User: How can a nanobody grip a site that mixes flat aromatic side chains, small alanines and glycines, and a loop with exposed backbone? The target is a YolD-like family protein from Flavobacteriales.

Target sequence: MQEVVKTKPQIIEKELIPQLKFPKELSHVQQEGLMEKLIEATKLGNIDHVKVAIVFEDSEGVKQVETTIWAAGLNYICLKGGMWLPIANIIKIETL

Starting nanobody: EVQLVESGGGLVQAGGSLRLSCVASGITLSGRILAWYRQPPGNERDWVATISALSTYYADSVKGRFTVSRDNAKNTLYLQMNSLEPEDTATYYCWDDGNDIWGQGTLVTVSS

The two are predicted to dock like this:
């Protein structure tokens, strides 16, 4: 079983995402059923403008953004405002 | 080999219109999440528009003036740009989520 250092995510503004560097290997275990949850969150974001907390890993550590998901692709999700976040680096998503 | 090739850029007077094209080869664009970005001279690349299977989305600065669309039969993504302003001057790029690739860009220059 992989053990993950318990680190409180650094909450950032989604507008900073384009400046981040993303490692190819995730050092944390992804939430079970992540893709299904992303698809459901995308529907809620488009219909009801529901925001979610998205916890992810970049080269500096674990971060969190709180926003609406506009689209979920094969490799990336598109956040409100047009920022793209790689799914491979997403640890989990939670309702707010 | 997957390639995206933008075209349709050029010099246009303020208030004018242009239609940009992004032709894909090596992949089928149907159902993909595709985006247009632009890079103004000396600045970073900015998001312009996204088309998904569900909807289209636009940056506030272009909303109401630009329309993204696709023609699956021609495997082509379009950006219709109306009411162009000098601030729209940039190199425009298309982007495909599925392969994480960019085109080479097409320059749009809007003169006053």

Reply: It has to cover an uneven greasy surface while giving partners to the polar groups it buries. All structures and outcomes here are computed, not measured, and real binding may differ. Numbering is sequential along each chain, not an antibody scheme. Each trial changes the template, the best nanobody so far, and is compared with it.

User: The first trial is D to E at position 97, in CDR3. D97 touches target G73 and Y76 and hydrogen-bonds to the backbone of L74, N75 and Y76. What happens?

Reply: It ranks better and becomes the template. E97 keeps those contacts and reaches target W84, though its own backbone no longer bonds to N75, and binder I33 loses target G73. The extra methylene probably lets it span both loop and ring.

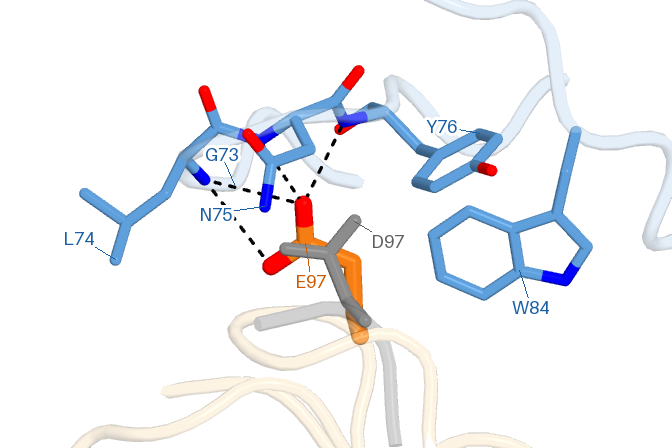
D to E at position 97, old side chain gray and new orange, with target G73 to Y76 and W84 in blue. The close-ups each come from a single predicted structure, whose polar contacts are dashed; only those that persist from model to model count as bonds in the text.

User: What about A to D at position 53, Y to H at 57 and N to T at 99 together? Only Y57, in CDR2, has steady contacts, hydrogen-bonding to target N46 and the W70 backbone while resting against W70.

Reply: Predicted affinity is higher, and all three changes carry forward. H57 keeps those contacts except the backbone bond, binder S55 gains a bond to target N46, and D53 and T99 make no lasting contact. No single change can take the credit.

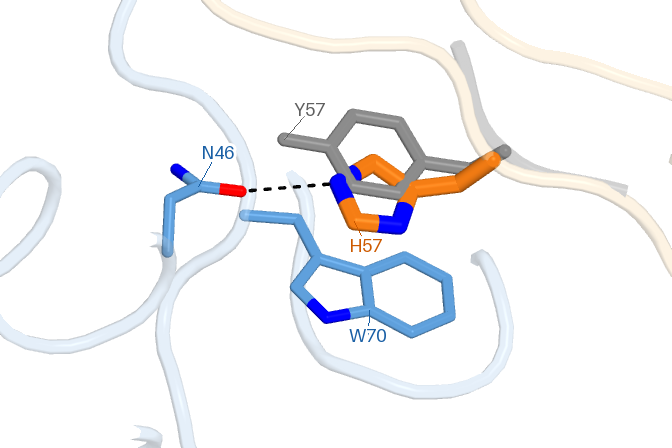
Y to H at position 57, with target N46 and W70.

User: And T to S at position 50, where the CDR2 threonine lies against target W84?

Reply: That ranks worse. Serine has no steady contact, probably because it lacks the methyl group that reaches the ring.

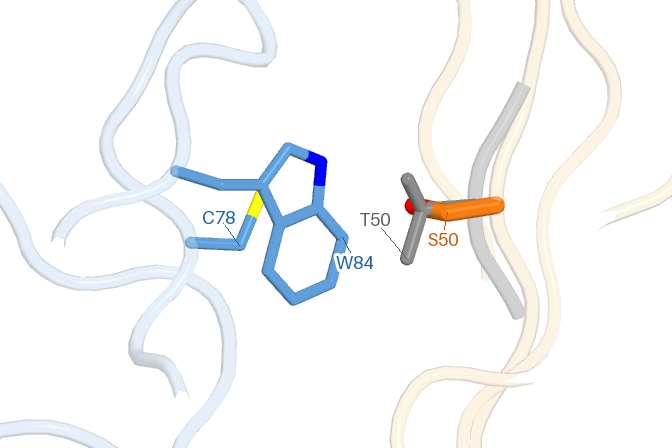
T to S at position 50, with target C78 and W84.

User: Next come I to F at position 33, L to D at 54 and D to N at 100. I33, in CDR1, touches target A71, A72 and W84; L54 grazes target T42, K43 and N46; D100 touches and hydrogen-bonds to target Y76.

Reply: The design ranks far worse. It cannot be placed reliably on the target, so there are no contacts to read. Crowding by phenylalanine is plausible, but the changes cannot be separated.

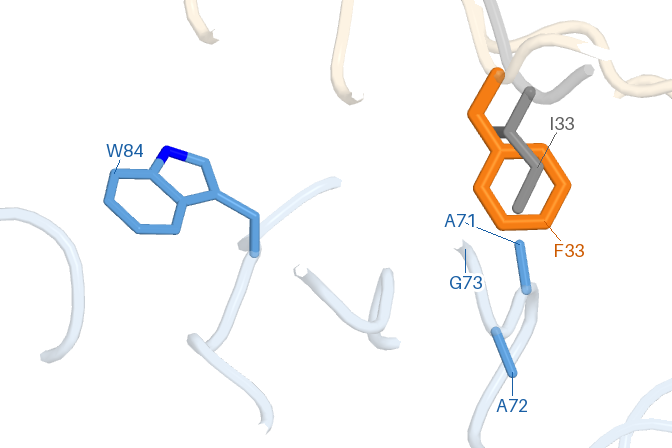
I to F at position 33, with target A71 to G73 and W84.

User: What about just I to M at position 33, beside target A71, A72 and W84?

Reply: It is predicted to impair binding. M33 keeps those neighbours and adds target G73, so contacts alone don't explain it. A long, flexible chain may fit less neatly.

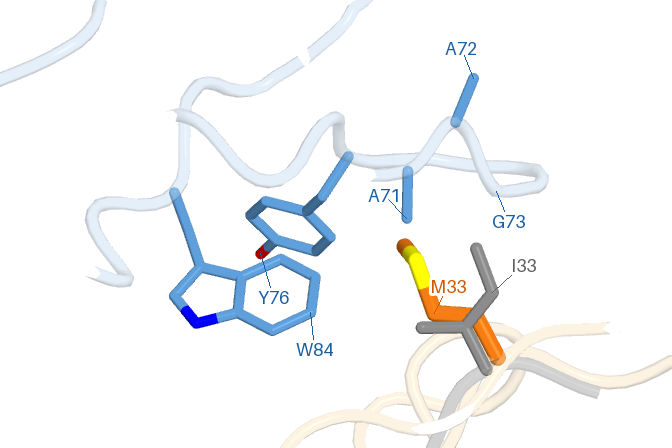
I to M at position 33, with target A71 to G73, Y76 and W84.

User: And E to S at position 97, where glutamate spans the target's G73 to Y76 stretch and W84?

Reply: Predicted affinity is far lower. S97 touches only W84, and binder W95 loses target Y76. Serine seems too short to bond with the loop backbone.

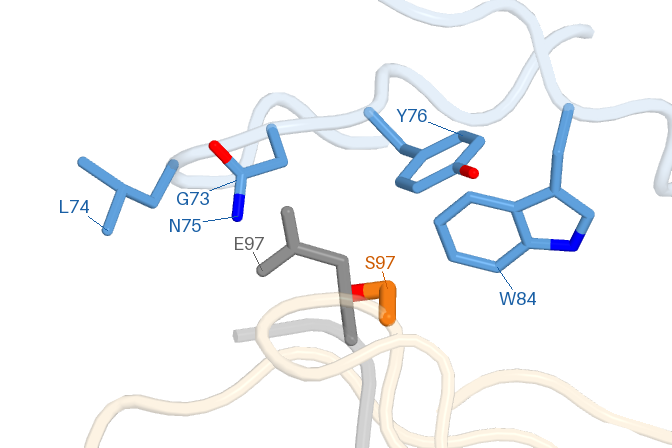
E to S at position 97, with target G73 to Y76 and W84.

User: Now H to Y at position 57, E to D at 97 and T to N at 99. H57 meets target N46 and W70, E97 meets the loop and W84, and T99 has no steady partner.

Reply: This combination ranks far worse. Y57 keeps both partners and N99 has none. D97 holds the loop, but it and binder T50 lose target W84. Binder A35 and Y37 now lean on that ring, and binder R32 on target L74. The first trial suggests that the shorter acid contributes to the drop.

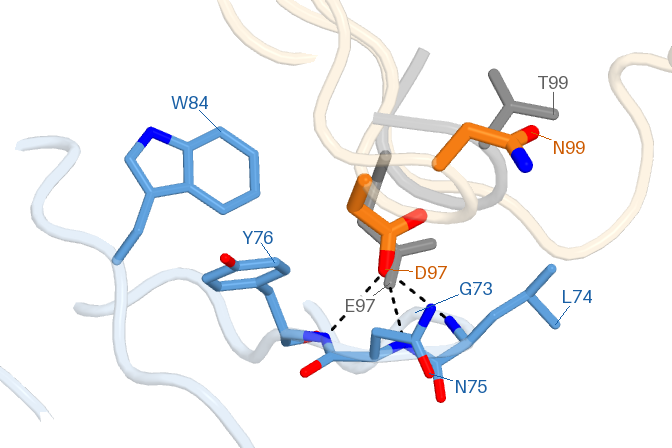
E to D at position 97 and T to N at 99, with target G73 to Y76 and W84.

User: What does G to K at position 98 do? This CDR3 glycine's backbone hydrogen-bonds to target N75.

Reply: It ranks worse. K98 keeps the bond and adds contact with target L74, so the contacts leave the result unexplained.

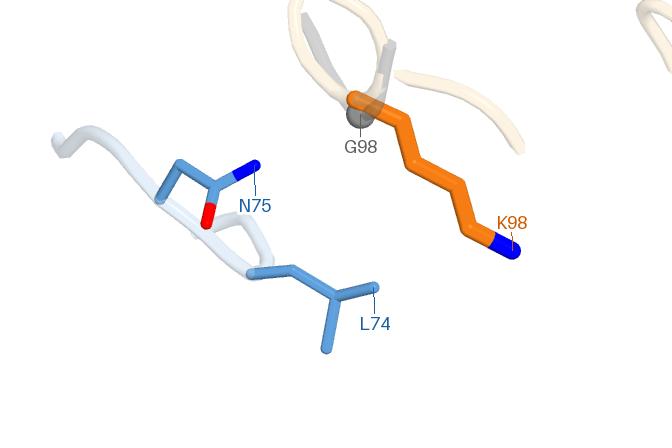
G to K at position 98, with target L74 and N75.

User: And L to F at position 54, where CDR2 brushes the target helix at T42, K43 and N46?

Reply: Predicted affinity is lower. F54 makes no lasting contact; perhaps the rigid ring cannot settle against the helix.

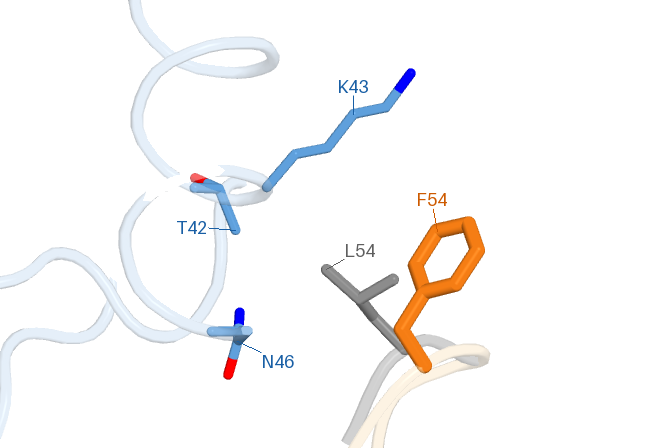
L to F at position 54, with target T42, K43 and N46.

User: How about I to V at position 33, beside target A71, A72 and W84?

Reply: It ranks far better and becomes the template. V33 touches target A71, G73 and W84. Binder S55 gains a bond to the target's W70 backbone, while binder D100 loses its bond to target Y76. The smaller side chain may let CDR2 sit closer.

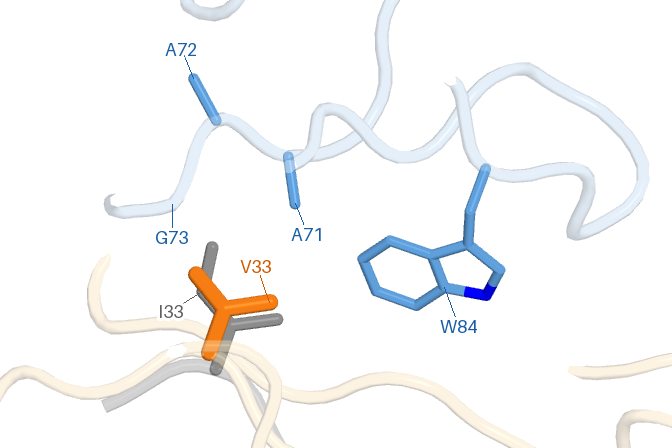
I to V at position 33, with target A71 to G73 and W84.

User: What about E to T at position 97, where glutamate still bonds to the target loop and touches G73, Y76 and W84?

Reply: The change is predicted to impair binding. T97 touches both rings but loses G73 and the backbone bonds, probably for lack of reach. Binder D100 regains its contact and bond with target Y76, apparently without compensating.

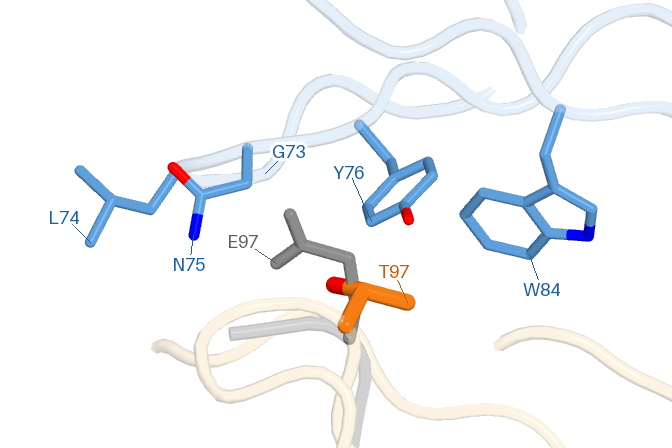
E to T at position 97, with target G73 to Y76 and W84.

User: And G to S at position 98, whose backbone bonds to target N75?

Reply: It ranks about the same, so the template keeps glycine. S98 retains the bond and touches target L74, as lysine does, suggesting that a small side chain is easier to accommodate.

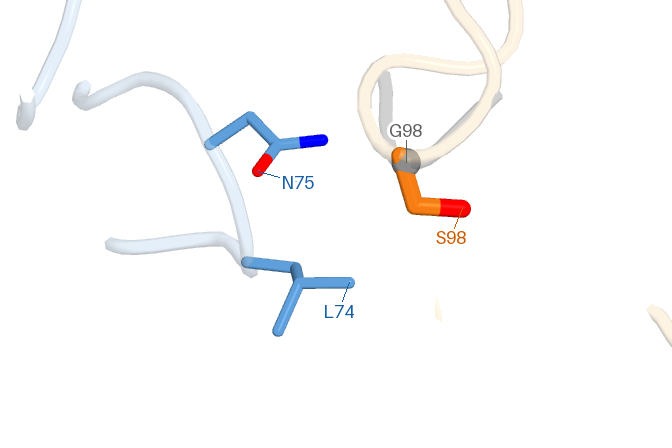
G to S at position 98, with target L74 and N75.

User: Next is L to I at position 54, where leucine now skims target T42 and K43.

Reply: Predicted affinity is essentially unchanged, and leucine stays. I54 sits more firmly against both residues, but binder S55 loses its bond to target N46. The effects may cancel.

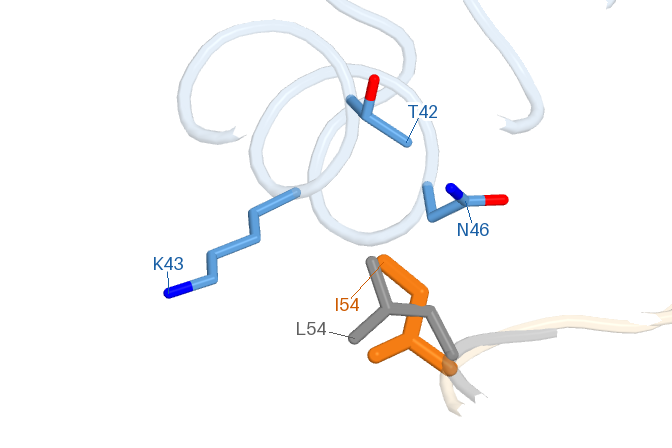
L to I at position 54, with target T42, K43 and N46.

User: What about S to K at position 52, a CDR2 serine in faint contact with target A71?

Reply: That ranks worse. K52 only grazes target A71 and A72, binder S55 loses its bonds to target N46 and W70, and binder E97 loses target W84. The long side chain may wedge the surfaces apart.

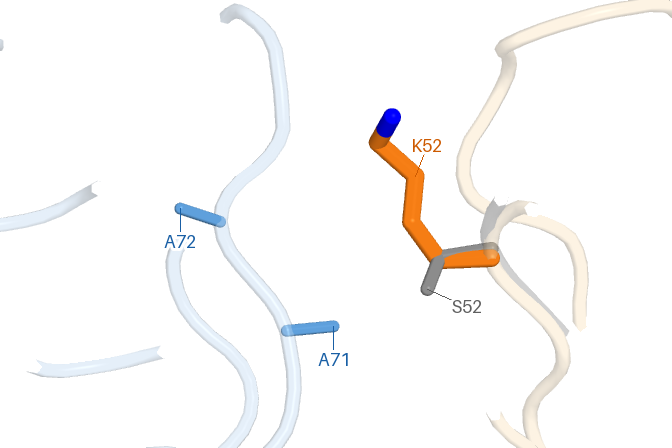
S to K at position 52, with target A71 and A72.

User: And V to L at position 33, against target A71, G73 and W84?

Reply: Predicted affinity is lower. L33 has the same neighbours, but binder S55 loses its bond to the target's W70 backbone, consistent with extra bulk holding CDR2 away.

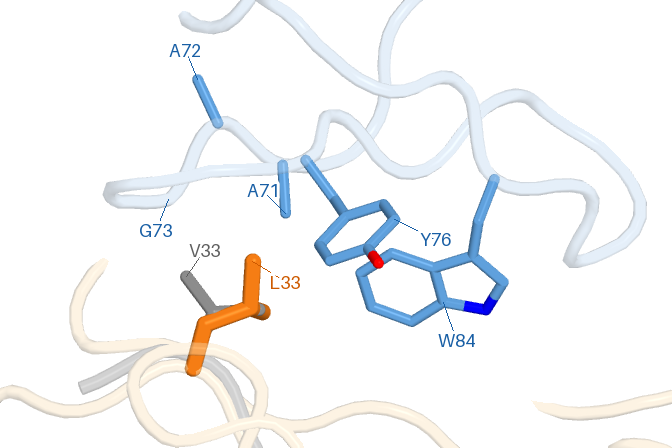
V to L at position 33, with target A71 to G73, Y76 and W84.

User: What does E to R at position 97 do, given glutamate's contacts with the target loop and W84?

Reply: It ranks far worse, and no reliable bound arrangement emerges. Arginine is longer and donates hydrogen bonds, so it probably mismatches backbone NH groups that need an acceptor.

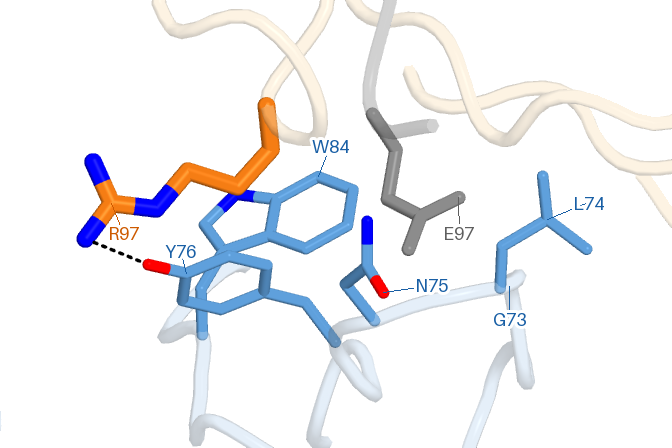
E to R at position 97, with target G73 to Y76 and W84.

User: And T to I at position 50, where threonine now touches target C78 and W84?

Reply: The ranking hardly moves, so threonine stays. I50 keeps W84 but loses C78, and binder W47 gains a bond to the target's G81 backbone. Alongside the serine trial, this suggests that a branched side chain matters more than the hydroxyl.

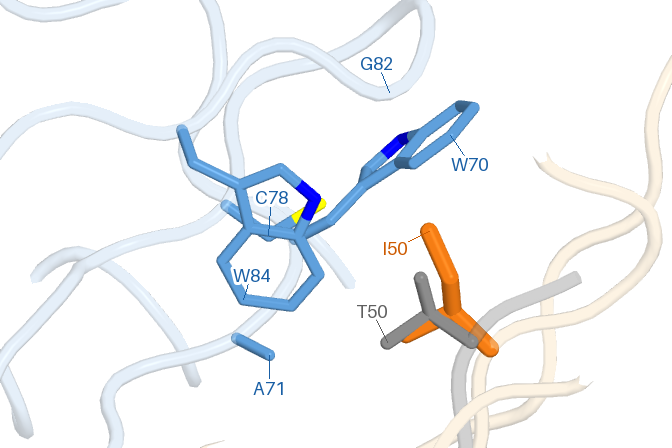
T to I at position 50, with target W70, A71, C78, G82 and W84.

User: Which design is best overall, and what does this target want from a binder?

Reply: The best design is the template from the tenth trial: EVQLVESGGGLVQAGGSLRLSCVASGITLSGRVLAWYRQPPGNERDWVATISDLSTHYADSVKGRFTVSRDNAKNTLYLQMNSLEPEDTATYYCWDEGTDIWGQGTLVTVSS

It carries I to V at position 33, A to D at 53, Y to H at 57, D to E at 97 and N to T at 99. It ranks far better than the start, with a confidently predicted interface.

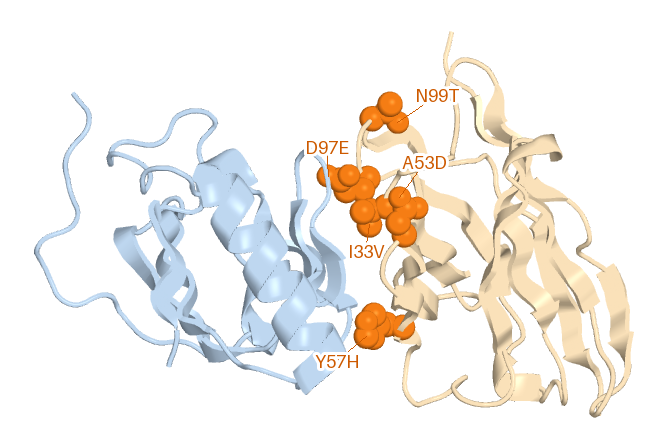
The final complex, target pale blue and binder pale orange, with side chains that differ from the start as orange spheres.

The predictions favor a binder that surrounds target W84, here with V33, T50, W95, E97 and a hydrogen bond from Y37. Binder W47 covers target W70, G81 and G82, while binder S55 and H57 engage target N46 and W70. The roles of binder Y37, W47, S55 and W95 rest on contacts alone, since no trial changes them.

The clearest preferences are glutamate at binder position 97, long enough to bond with the loop backbone while touching target W84, and compact valine at 33. Position 50 suits branched threonine or isoleucine, 54 accepts leucine or isoleucine, and 98 accepts glycine or serine. The predictions disfavor shorter side chains or arginine at 97, larger ones at 33, serine at 50, phenylalanine at 54, and lysine at 52 or 98.